Client: The target is the addiction module toxin RelE from the Patescibacteria group: MYHKHYTKRFQKSFKKVIRSGKIKREEVEFVINILASGDKLAPNYQDHPLHGRFDGFRECHVKGDLLLMYYIKNQELVLVLFDIGTHSELF

The starting minibinder is: HKKKKSKAEKLKEYEDLAEMTEEDYLVMFEAAAPNDKKAQAEFKKGLKKIAKVGKKNLKSYKYLKKYLKAMEDYFDKFEADWKARQAAAAQ

Backbone model:
């Protein structure tokens, strides 16, 4: 339903996270595909809005301490994947 | 100093080292102000001016850091001014 836009920032972080062995590509894509379908994430993903400098973004817990940072252009039907990493890596 | 890399290749290397890029700041402001297309255009125009000057002066890592700082300061000031105008308009 939503078209996925992978920012350059996300692509760099994604490569690092996958190479670290913290998570498998499939596990990240599973979450991304749920978001792109327009479905709500299960509560265990702790999906929530961000504030301050990242006002308008959302984050969810993909696995353990790994966070996915994204926002949705509802009018254009675009899911923007901005970054992925631990809290200290993102903030 | 003698380097075999082109200016474009050197710029790409410096952008890979950057914490935040022009694209990142554009996405950040779009997320914060999704319905203010005029403000988005004004922000983008100013950011392009900074990028134009920064890219012409990529002579060393010191100039890259100045360019990155200029973008950060511009974003922080523009967003703060924009939020203040929104708050005033809501009163």

Consultant: All structures and effects on binding here are computed predictions, not measurements.

Client: The first trial is A31→W in the binder. What happens?

Consultant: Predicted affinity falls sharply. A31, on the binder's first helix, nestles against the target's G56, F57 and Y71. With tryptophan there, the binder has no reliable placement, probably because the large ring cannot fit where a methyl group sat. The starting design remains the running best.

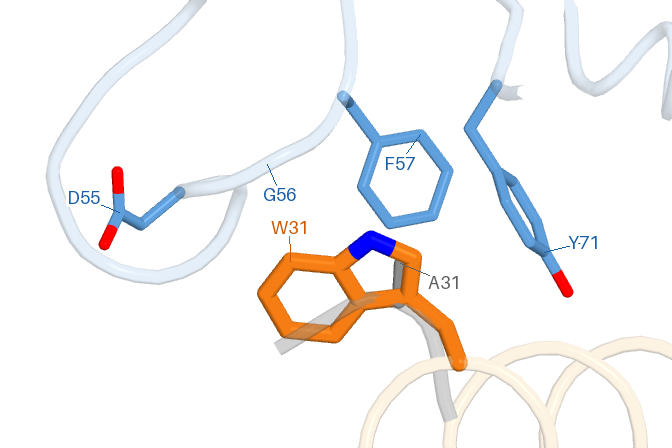
A31→W beside target D55, G56, F57 and Y71, with the old side chain gray, the new one orange and target residues blue. Only one of the repeated predictions is pictured each time, with dashes for its possible hydrogen bonds; the description keeps to bonds found in a majority of the models.

Client: What about E19→D + M28→I?

Consultant: Computed binding is about level, and neither is kept. On the first helix, D19 preserves a backbone hydrogen bond to target R9, while I28 still meets target F54, F57 and F82 but leaves R53. Binder E72 and D76 lose their salt bridges to that arginine, and binder D16 its hydrogen bond to target K12. New hydrogen bonds from binder E23 to target H5 and K8 may compensate.

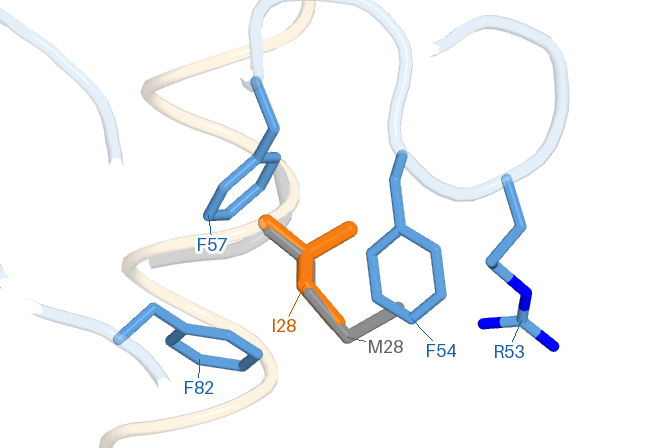
M28→I with target R53, F54, F57 and F82.

Client: And V53→E?

Consultant: Predicted affinity is essentially unchanged. This position on the binder's second helix makes no lasting contact with the target as either valine or glutamate, so the added charge has no evident partner. The running best stays.

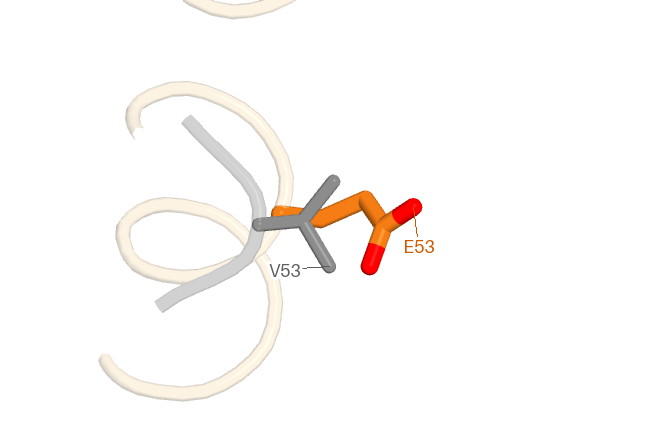
V53→E, with no target residue near enough to be drawn.

Client: How does E23→Q + D24→W fare?

Consultant: It is predicted to destabilize the complex severely, and is dropped. On the first helix, E23 only grazes target H5, T7 and K8, but D24 lies against target R9 and F82 and forms a salt bridge with the arginine. The variant cannot be placed with confidence. Trading that small acid for a bulky ring is the likelier cause, though the substitutions are not separated.

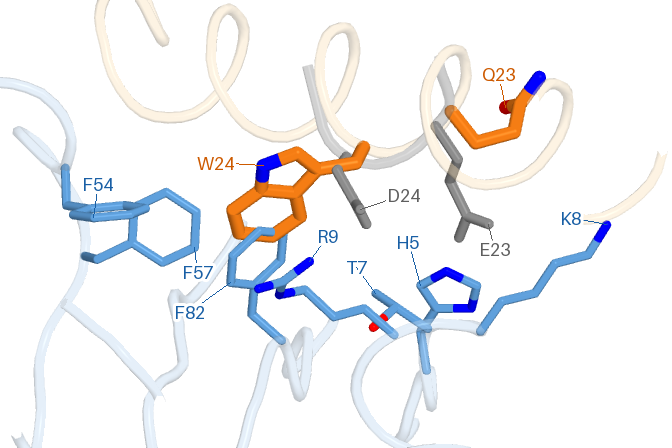
E23→Q + D24→W laid onto the earlier design's pose, near target H5, T7, K8, R9 and F82.

Client: What does A32→N + E72→H do?

Consultant: Computed binding goes down, so the running best stands. The backbone hydrogen bond between binder A32 and target D55 gives way to a faint contact. On the third helix, H72 loses the salt bridge to target R53, as does binder D76. Binder M28 also leaves target F82. Binder E23 and V27 gain contacts with target K8 and V80 respectively, apparently too little to make up the difference.

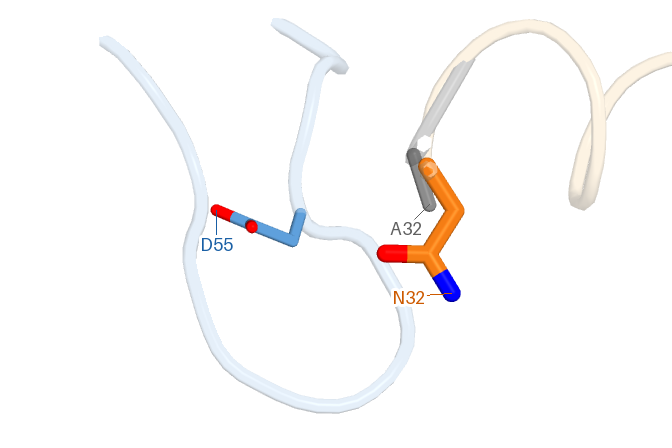
A32→N next to target D55.

Client: Next is D24→W + M28→Y.

Consultant: Predicted affinity is far lower, and both are discarded. Originally, binder D24 pairs with target R9, and the flexible M28 lies among target R53, F54, F57 and F82. The variant has no dependable binding position. Rigid aromatic rings may crowd this surface, and tryptophan again removes the acid, so I cannot judge the tyrosine separately.

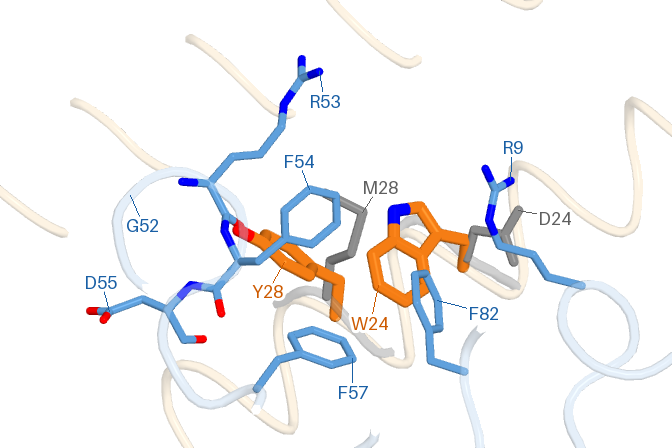
D24→W + M28→Y laid onto the earlier design's pose, near target R9, R53, F54, F57 and F82.

Client: What comes of N35→I + E72→L?

Consultant: Predicted affinity decreases steeply, and neither carries forward. N35, in a binder loop, only brushes target Q75, while binder E72 pairs with target R53. With both made hydrophobic, the arrangement of the complex becomes uncertain. Leucine cannot form that salt bridge, but E19→D + M28→I also loses it without a net penalty, so the contacts do not fully explain this result.

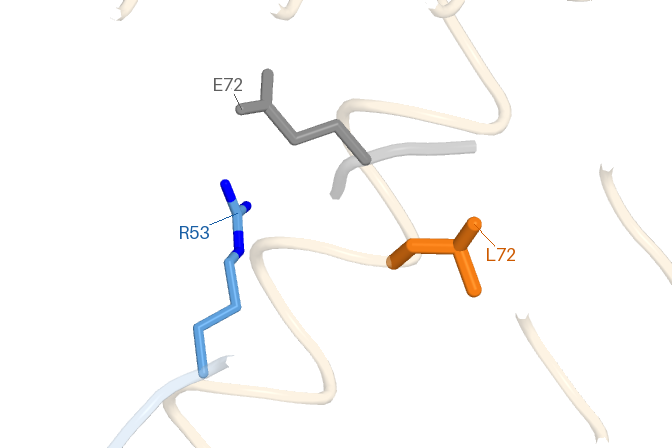
E72→L laid onto the earlier design's pose, beside target R53.

Client: And D24→N + E72→Q?

Consultant: Computed binding goes down a long way, leaving the running best as it is. These amides are close in size to the acids they replace but lack the charge that pairs with target R9 and R53, and no trustworthy complex emerges. That suggests charge matters beyond shape, although I cannot divide the blame between the positions.

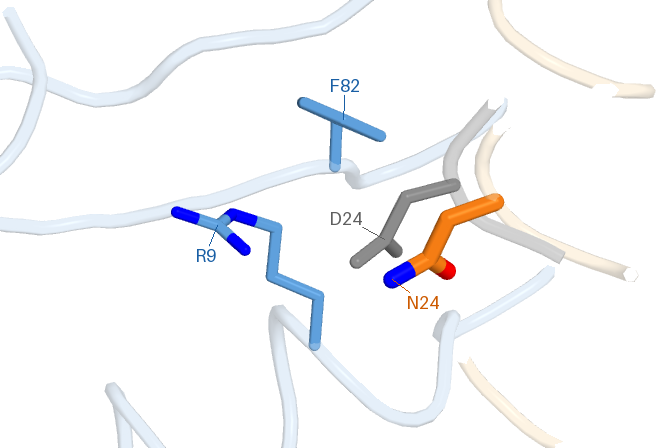
D24→N laid onto the earlier design's pose, with target R9 and F82.

Client: What about V27→I?

Consultant: Predicted affinity rises, and this becomes the running best. On the first helix, isoleucine keeps valine's contacts with target F57 and F82 and also reaches T7. Its extra carbon plausibly fills spare room beside the aromatic rings. Elsewhere, binder M20 gains contact with target F54, while binder D16 loses its hydrogen bond to target K12.

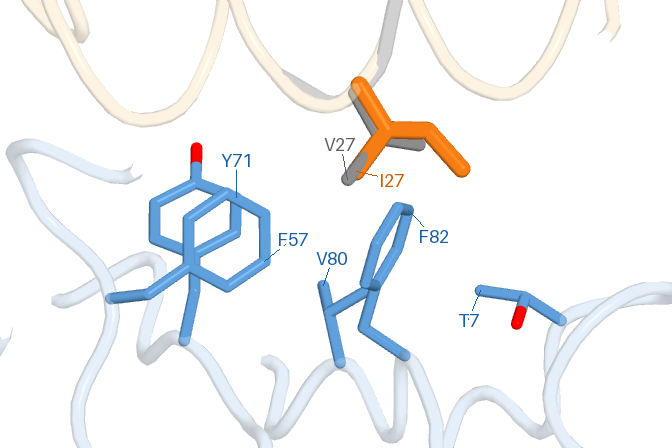
V27→I among target T7, F57, Y71, V80 and F82.

Client: On that design, what does A32→Y + N35→Q do?

Consultant: The pair is predicted to destabilize the complex and is not kept. Binder Y32 rests against target D55 but lacks alanine's backbone hydrogen bond, and Q35 in the binder's loop loses the slight contact with target Q75. Both larger residues tried at position 32 give up that bond, so a small side chain may let the backbones approach. Neither is tried alone, however.

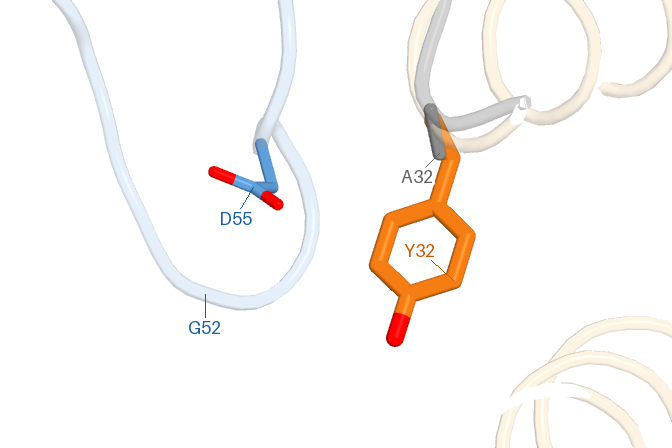
A32→Y near target G52 and D55.

Client: How about D24→E + K83→L?

Consultant: Predicted affinity holds about steady, so the running best is unchanged. Binder E24 retains the salt bridge to target R9 and the contact with F82, consistent with charge mattering more than exact length. On the third helix, L83 gives up lysine's salt bridge to target D55. Other contacts shift, perhaps cancelling out: binder E19 gains a salt bridge to target K8, for instance, while binder I27 leaves target T7.

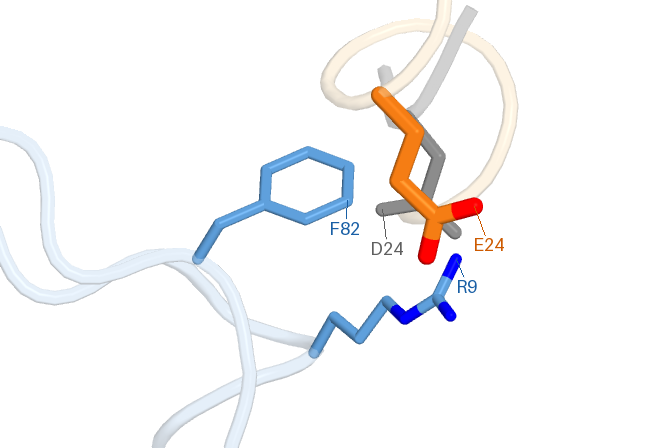
D24→E with target R9 and F82.

Client: The next trial is A8→D + E79→A.

Consultant: Computed binding goes up, and both join the running best. Binder position 8, on the first helix, has no persistent target contact before or after. On the third helix, E79 skims target G52, R53 and D55, whereas alanine stays clear. Removing an acid near D55 might ease repulsion, but no new contact explains the gain, and either substitution could be responsible.

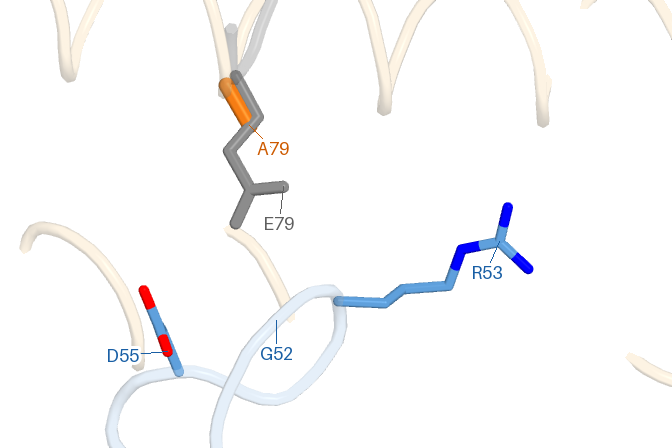
E79→A near target G52, R53 and D55.

Client: What happens with T21→Y + Y74→F?

Consultant: This pair is predicted to stabilize the complex and is carried forward. On the first helix, Y21 makes glancing contact with target R9, where threonine had nothing steady. Position 74, on the third helix, stays off the target. Binder M20 moves from target F54 to K8 and K12, and binder E23 settles against target T7. The benefit may come indirectly from how the first helix sits, but neither substitution can take sole credit.

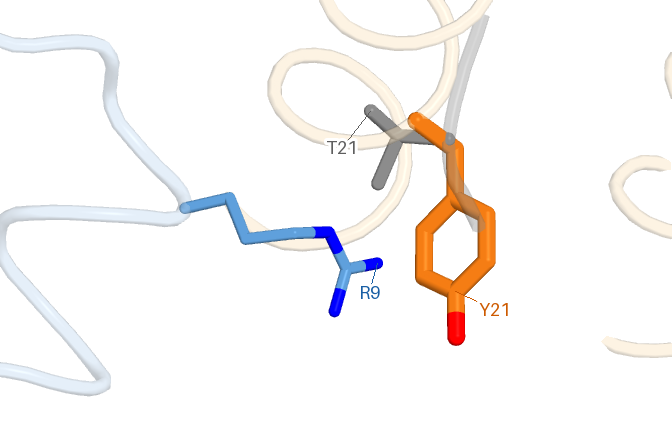
T21→Y beside target R9.

Client: And A31→E + K83→E?

Consultant: Predicted affinity falls drastically, and the pair is rejected. No convincing placement remains. E31 would push a larger, charged group into alanine's snug site against target G56, F57 and Y71, while binder E83 would replace the salt bridge to target D55 with like charges facing each other. Either could hurt, though the earlier tryptophan also suggests little room at position 31.

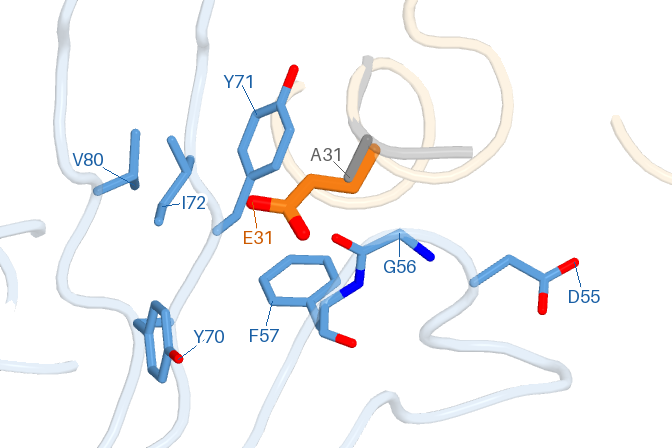
A31→E laid onto the earlier design's pose, near target D55, G56, F57, Y71 and V80.

Client: What does E19→L + I27→Q give?

Consultant: Predicted affinity is much lower, so the running best stays. Binder E19 by now only brushes target K8, but I27 is seated among the target's T7, F57, V80 and F82. The variant's position on the target is unresolved. A polar amide in that largely hydrophobic patch is the more plausible problem, although the leucine may contribute.

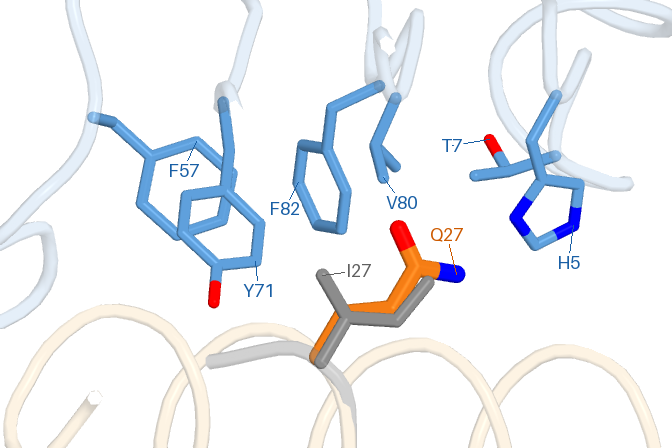
I27→Q laid onto the earlier design's pose, among target T7, F57, V80 and F82.

Client: How does L17→Y + K37→Q do?

Consultant: Computed binding hardly moves, and neither is adopted. On the first helix, Y17 loses leucine's marginal contact with target K12. On the second, Q37 loses lysine's salt bridge to target E76. That bridge seems dispensable, as charge pairs exposed to water often are.

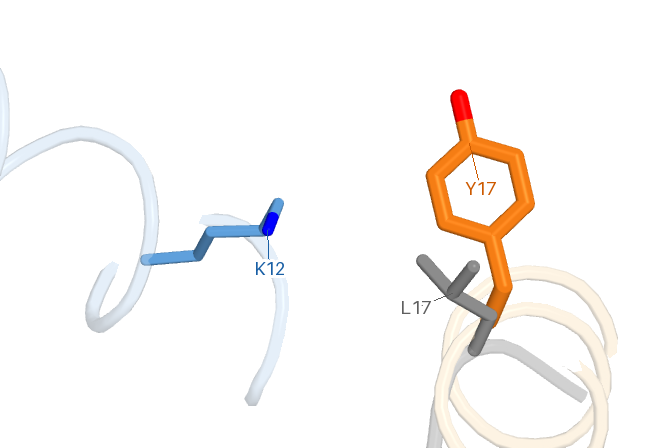
L17→Y near target K12.

Client: And M20→S?

Consultant: Predicted affinity decreases, so methionine stays. M20, on the first helix, lies along target K8, R9 and K12, whereas serine only just reaches K8. Binder E23 also loses contact with target T7. Lysine and arginine have hydrocarbon stems beneath their charged tips, and methionine probably covers these in a way that a short polar residue cannot.

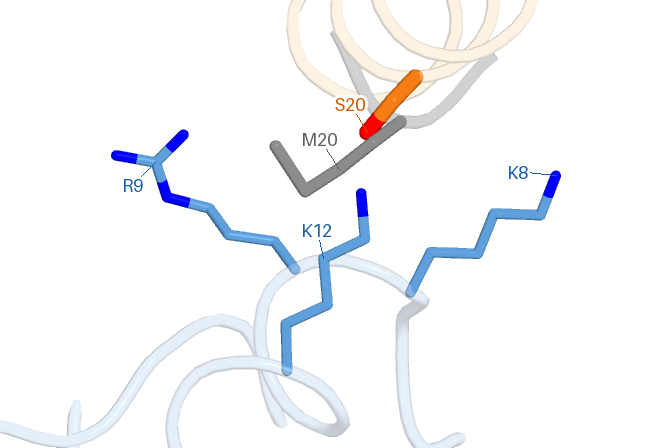
M20→S with target K8, R9 and K12.

Client: Which design is best overall?

Consultant: The one carrying A8→D + T21→Y + V27→I + Y74→F + E79→A. Its predicted affinity is far higher than the starting design's, and its interface is modelled with confidence. Its sequence is: HKKKKSKDEKLKEYEDLAEMYEEDYLIMFEAAAPNDKKAQAEFKKGLKKIAKVGKKNLKSYKYLKKYLKAMEDFFDKFAADWKARQAAAAQ

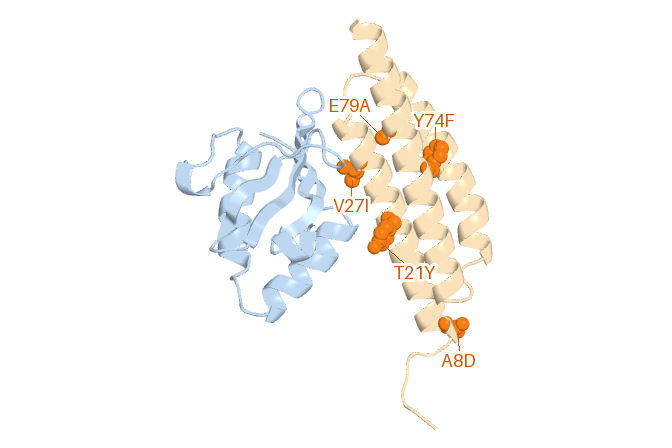
The whole final complex, with the target pale blue, the binder pale orange and side chains that differ from the start as orange spheres.

Client: So what does this target want from a binder?

Consultant: The predictions favor a first helix that lays fitted hydrophobic side chains over the target's F54, F57, Y71, V80 and F82. On the binder, that means isoleucine at 27, methionine or possibly isoleucine at 28, and alanine at 31. Alanine also suits 32, where the backbone bonds to target D55, and a long nonpolar side chain at 20 suits the stems of target K8, R9 and K12.

Around that core, they favor complementary charges, especially aspartate or glutamate at binder position 24 for target R9. Binder E23 and E30 pair with target K8 and K73 respectively, and binder E72 and D76 with target R53. The salt bridges from binder K37 and K83 appear less important. The substitutions at 8, 21, 74 and 79 are supported only as pairs, with little direct contact.

The clearest things to avoid are bulk at binder position 31 and a short polar residue at 20. Paired substitutions also argue against losing the acids at 24 and 72, making 27 polar, enlarging 32, or placing acids at 31 and 83.